User: The target is the phosphatase tensin-type domain of PTEN from Dictyostelium discoideum.

Target sequence: RRYQKNGYDLDLAYITDNIVAMGFPSEKVEGVFRNPMKDVQRFLDQYHKDHFKVYNLCSERVYDHSKFYGRVGYYPFDDHNAPQFEMIDAFCRDVDAWMKEDSKNIAVIHCKAGKGRTGLMICCWLMYCGMWKNTEDSLRFYAALRTYNQKGVTIPSQIRYVGYFGRSIRES

Starting minibinder: LEGLTPEEARKEIGRRYLSILKEKAEAALEKAETEEKRKNILEMAELFTHYITFTANNPGSSLGPIALDDLLEKFVELIS

Here is the predicted structure of the unmutated complex.
Amino acid sequence: RRYQKNGYDLDLAYITDNIVAMGFPSEKVEGVFRNPMKDVQRFLDQYHKDHFKVYNLCSERVYDHSKFYGRVGYYPFDDHNAPQFEMIDAFCRDVDAWMKEDSKNIAVIHCKAGKGRTGLMICCWLMYCGMWKNTEDSLRFYAALRTYNQKGVTIPSQIRYVGYFGRSIRES
Amino acid sequence: LEGLTPEEARKEIGRRYLSILKEKAEAALEKAETEEKRKNILEMAELFTHYITFTANNPGSSLGPIALDDLLEKFVELIS
């Protein structure tokens, strides 16, 4: 899904009113990544000024955190893989602390394509915050809001780790 | 919405949008030609109902008419 309103055309979708998934914000303006850094910055400053924190999940690319006023969480893991379990927990605690600072706060999560790795972390957050109790519902909701074909998190190890994290929340 | 607290307004907006979601789901079910279409409509309706209900009951929610119009548009696309 793309955000195509008010002159914006971004690889970006609201999963909830305070969780945004997007593709990598690139300073290279070619169509390779389809998310120009300047346009992402303009979007976030227009609609969520001072109330956004960006979470970069890419192990393969970074940018200067000053691009987003230093409000960047860095939780990298490799494409097509699951992260260390402790990283998922650290990510969720980071998002939770940010959300508790102000009710207007949003989290903006990206990897390269903004689907699989991003989906893993978002689905874990949706269970951590209590919106979804079971893994299947978290996965289906993410897929429905992020994609047109309802194929969000598809890599078997990523799906398994969402399930492991969901069980760890219920057992703690 | 006049005379409502922010919490009361958020819940009332949620209730109004749940009513619209039900109407859209019922219309789609009347047209559904296959059991797989019916199953998808019911699953999406359950998911979106839960989301709206959960969000309406959270103090930090920004459930506004414009955001809910977007949500309903996505719902209609998913069940069509």

Advisor: Every structure and binding outcome here comes from computation rather than experimental measurement.

User: Binder L47 packs against target W132, D137, R140 and F141. Binder H50 touches target W132 and hydrogen-bonds to M131's backbone, while binder S62's backbone bonds to target D17. Say we engineer in L47R/H50Y/S62K. Predicted gain, loss, or no real change?

Advisor: A large predicted loss, so the start remains the incumbent. The mutant cannot be placed reliably on the target, leaving no contacts to explain the result.

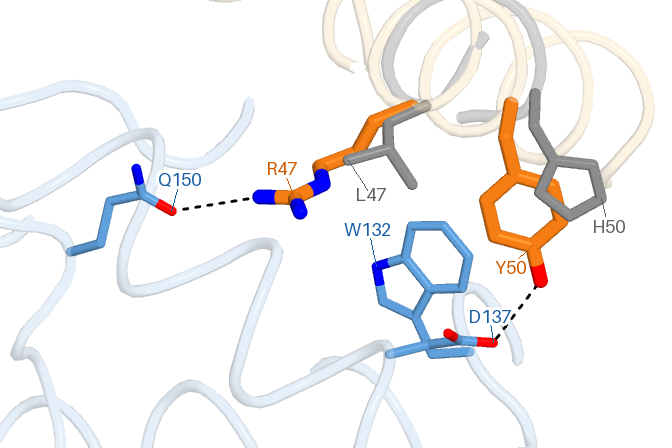
L47R and H50Y with target W132, D137 and Q150, the old binder overlaid on the new pose, with old side chains gray, new ones orange and target residues blue. The close-ups each come from a single predicted structure, whose polar contacts are dashed; the discussion ignores those that don't recur across predictions.

User: Binder F54 rests on target G130 and M131, binder S61 hydrogen-bonds to target D17, and binder L78 touches target A144 and Q150. Suppose F54H/S61K/L78F were present. Would we expect a poorer binder?

Advisor: Yes, a much poorer one is predicted. H54 bonds to target G130's backbone and still meets M131, K61 only grazes target N18, and F78 retains just target Q150. Losing the loop's bonds to target D17 may matter, but no replacement is isolated.

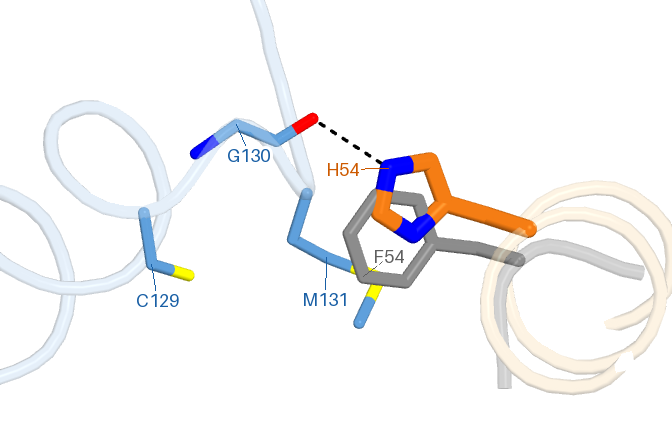
F54H with target C129, G130 and M131.

User: Binder H50 and F54 both meet target M131, and binder D70 forms a salt bridge with target K5. Does H50I/F54Q/D70Y make a better predicted binder?

Advisor: No, it is modelled as far worse. I50 touches target W132, Q54 target M131, and Y70 target A13 and Y14. These contacts probably cannot compensate for the lost salt bridge and the lost bond to target M131's backbone.

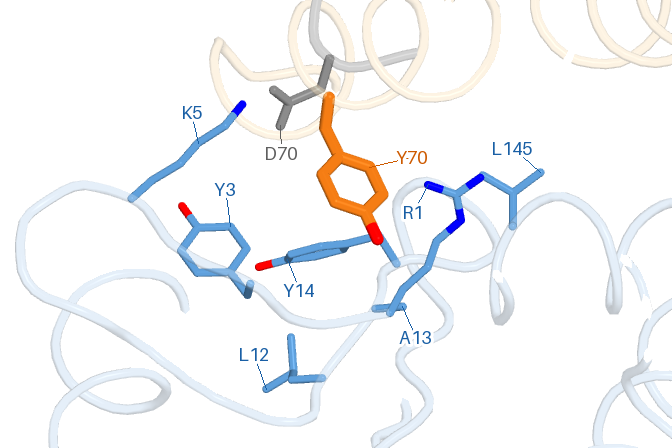
D70Y with target K5, A13, Y14 and their neighbors.

User: Binder L47 lies against target W132 and F141, binder F54 covers target G130 and M131, and binder E77 pairs with target R1. Does L47R/F54L/E77H strengthen or weaken the modelled complex?

Advisor: It is predicted to weaken it. R47 gains a salt bridge to target D137 but leaves F141 and sits near the positive R140. L54 retains only target M131, while H77 hydrogen-bonds to target R1 and touches Y148. Charge repulsion and reduced nonpolar packing plausibly contribute.

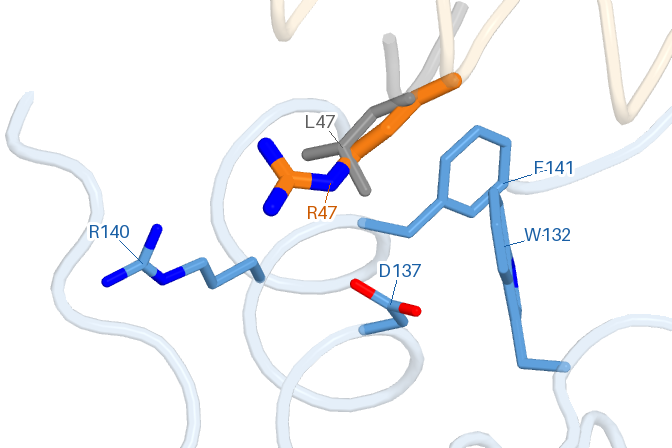
L47R with target W132, D137, R140 and F141.

User: Binder H50 bonds to target M131, binder S62 to target D17, and binder L78 contacts target A144 and Q150. Where does H50W/S62R/L78M land relative to the incumbent?

Advisor: Below it in predicted binding. The new residues keep their predecessors' contacts, so the cause is unclear. Elsewhere, binder N40 and M44 lose target Q150, and binder S61 loses its bond to target D17.

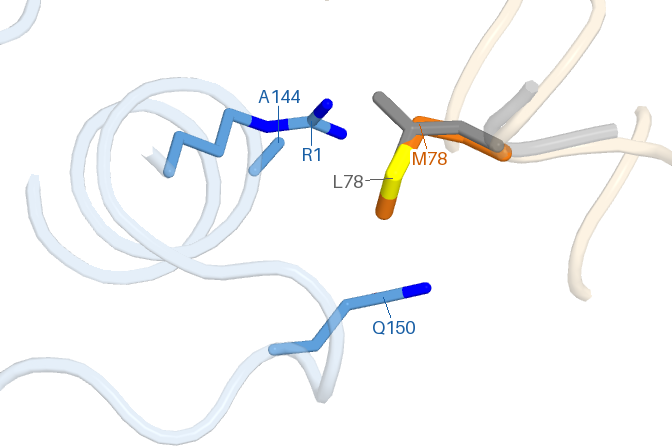
L78M with target R1, A144 and Q150.

User: Binder L78, near the end of helix 3, offers target A144 and Q150 only nonpolar packing. Give me a call on L78N: keep, cut, or indifferent?

Advisor: Keep; predicted binding improves, making this mutant the incumbent. N78 still touches target A144 and now hydrogen-bonds to its backbone and to target Q150. An amide likely suits this site because it satisfies polar groups that leucine cannot.

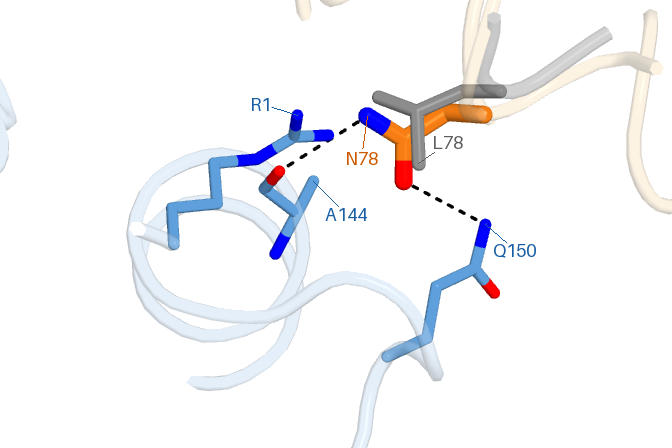
L78N with target R1, A144 and Q150.

User: Binder E46, on helix 2, has no stable target contact. In the binder's loop, G60 grazes target S103 and L63 rests on target D17. Say we add E46S/G60N/L63M. Predicted gain, loss, or no real change?

Advisor: A predicted gain, and all three carry forward. N60 packs against target M99 and K100, and its backbone bonds to target N18. M63's backbone bonds to target D17, while S46 still lacks a steady partner. A better seated loop seems likely, though no single replacement can take the credit.

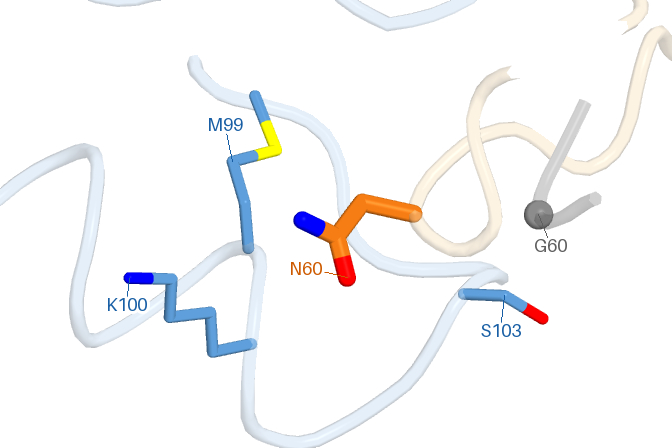
G60N with target M99, K100 and S103.

User: Binder E43, on helix 2, only brushes target R140. Suppose E43L were present. Would we expect a poorer binder?

Advisor: No, a slightly better one is predicted, and it becomes the incumbent. L43 lies against target R140, which binder M44 no longer does. Leucine may suit the nonpolar stretch of arginine's long side chain.

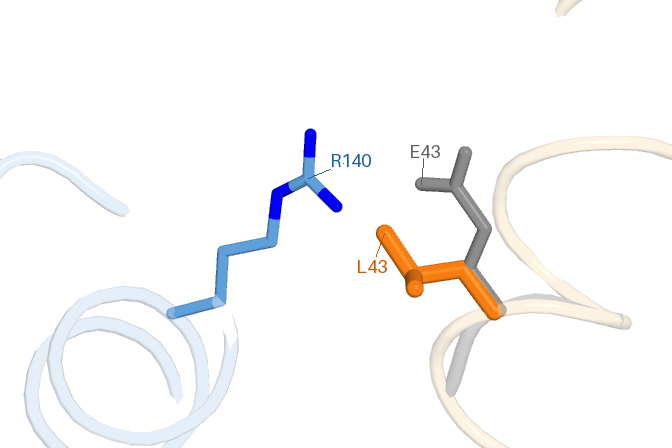
E43L with target R140.

User: Binder L47 sits among target W132, D137, R140 and F141. Binder Y51 touches target T16, M131 and F141 and bonds to D17, while binder S62 shares a backbone hydrogen bond with target S103. Does L47D/Y51E/S62H make a better predicted binder?

Advisor: No, it is computed to be far worse. The binder adopts a different pose, and none of the new residues holds a steady contact. Carboxylates probably fit poorly on a largely nonpolar patch flanked by the target's acidic D17 and D137.

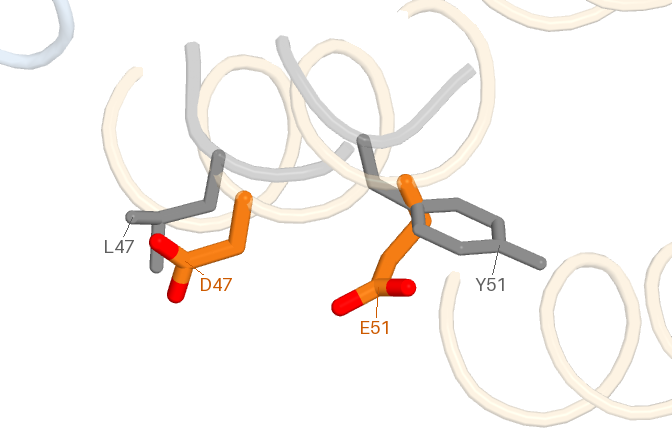
Y51E and L47D, with the old binder overlaid on the new pose.

User: Binder T55, on helix 2, makes only glancing contact with target D17 and M131. Does T55S strengthen or weaken the modelled complex?

Advisor: Neither, by prediction, so the incumbent keeps T55. S55 skims the same residues, suggesting that threonine's extra methyl group contributes little.

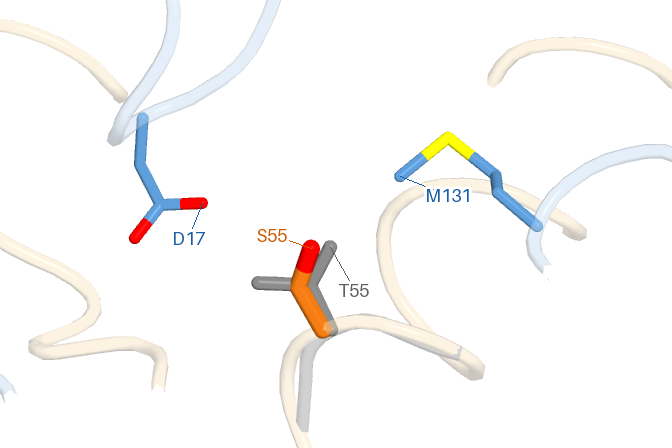
T55S with target D17 and M131.

User: Binder N78 hydrogen-bonds to the target's A144 backbone and Q150. Where does N78Q land relative to the incumbent?

Advisor: On par in predicted binding, so N78 stays. Q78 preserves those bonds and also reaches target T147's backbone. The amide apparently matters more than the length of the side chain carrying it.

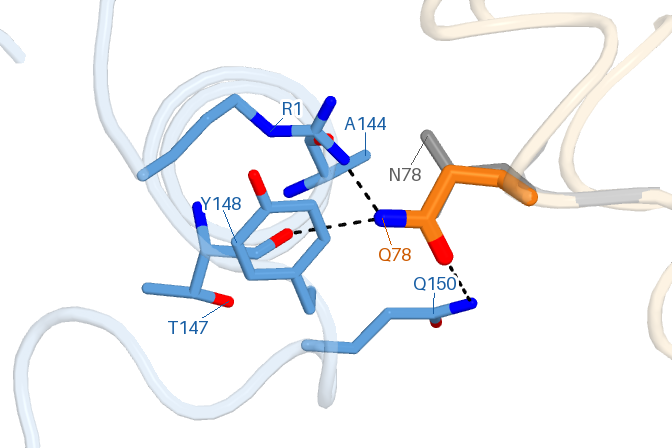
N78Q with target A144, T147, Q150 and their neighbors.

User: Binder K74, on helix 3, lies along target R1 and L145 and bonds to the backbones of target Y14 and L145. Your call on K74Q: keep, cut, or indifferent?

Advisor: Cut; predicted binding worsens. Q74 retains the packing and hydrogen-bonds to target R1, but the backbone bonds disappear. Lysine's reach and ammonium group probably serve those carbonyls better than a shorter, neutral amide does.

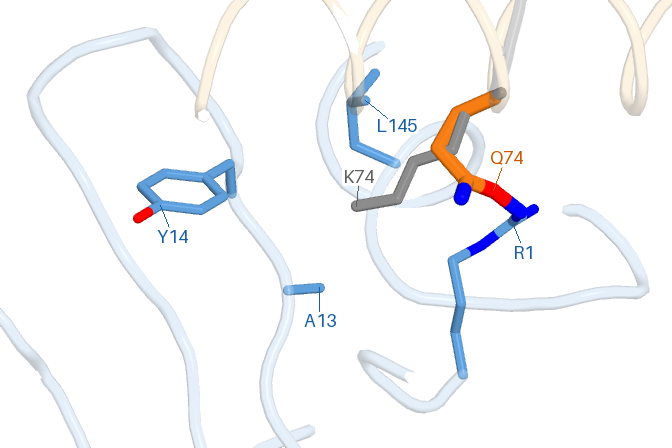
K74Q with target R1, A13, Y14 and L145.

User: Binder L43 touches target R140, binder N60 engages target N18, M99 and K100, and binder S61 bonds to target D17. Say we introduce L43E/N60G/S61G. Predicted gain, loss, or no real change?

Advisor: A predicted loss. E43 forms a salt bridge with target R140, but G60 merely grazes target N18, and G61 trades target D17 for a backbone bond with target S103. Adjacent glycines remove side-chain contacts and may loosen the loop, though their effect cannot be separated from that of L43E.

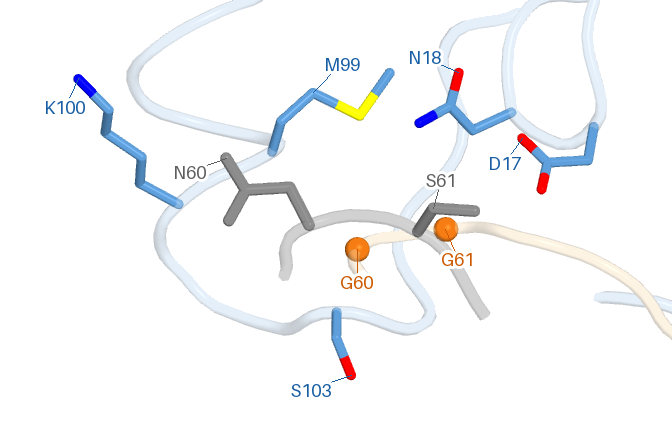
S61G and N60G with target D17, N18, M99, K100 and S103.

User: Binder A67, on helix 3, nestles against target Y14 and D17. Suppose A67V were present. Would we expect a poorer binder?

Advisor: Yes, a poorer one is predicted. V67 touches the same residues, but binder Y51 loses a bond to target D17, and binder N60 its bond to target N18. The branched side chain may nudge the surfaces out of alignment.

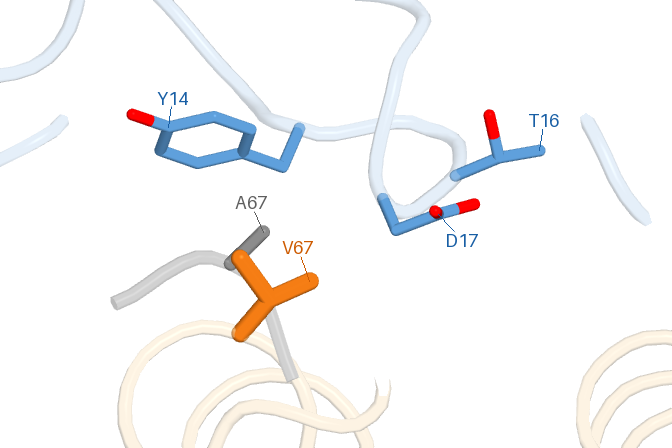
A67V with target Y14, T16 and D17.

User: Binder S62 bonds to target S103, backbone to backbone. Does S62H alone make a better predicted binder?

Advisor: No, it is modelled as about the same, so S62 stays. H62 keeps that bond, which needs no particular side chain, and adds contact with target K104. This suggests that the large drop with L47D/Y51E/S62H comes mainly from one or both acidic replacements.

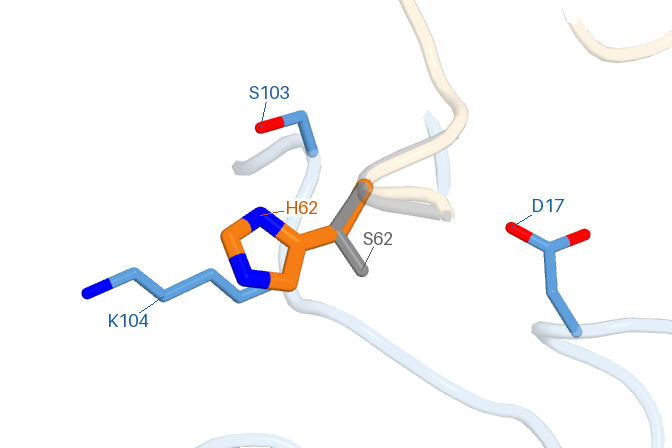
S62H with target D17, S103 and K104.

User: Which design is best overall?

Advisor: The E43L/E46S/G60N/L63M/L78N mutant, which has a confidently modelled interface and is predicted to bind far better than the start.

Its sequence: LEGLTPEEARKEIGRRYLSILKEKAEAALEKAETEEKRKNILLMASLFTHYITFTANNPNSSMGPIALDDLLEKFVENIS

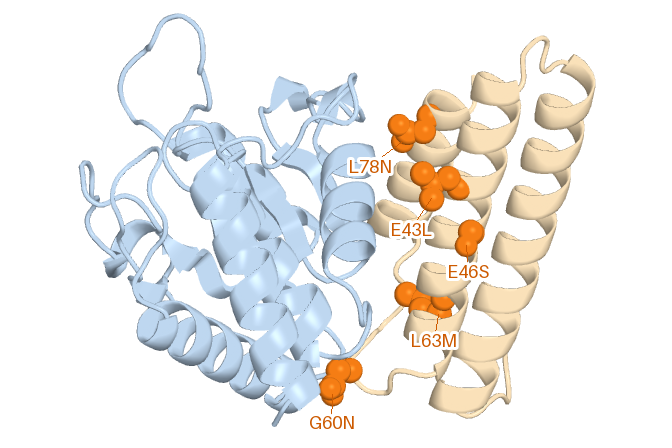
The whole final complex, with the target pale blue, the binder pale orange and side chains that differ from the start as orange spheres.

User: What does this target want from a binder?

Advisor: On helix 2, the predictions favor nonpolar and aromatic side chains. Binder L47, F48, Y51 and F54 cover the patch around target M131, W132, F141 and L145, with binder H50 and Y51 adding hydrogen bonds. Leucine at 43 helps slightly.

In the loop, they favor backbone bonds to target D17, N18 and S103, with binder N60 against target M99 and K100 and binder S61 bonding to target D17. On helix 3, they favor a small alanine at 67, lysine at 74 and an amide at 78, while binder D70, E73 and E77 supply acidic partners for target K5 and R1.

The predictions argue against valine at 67 and glutamine at 74. They also disfavor charges at 47 and 51, replacing F54, and glycines at 60 and 61, though that evidence comes only from combined replacements.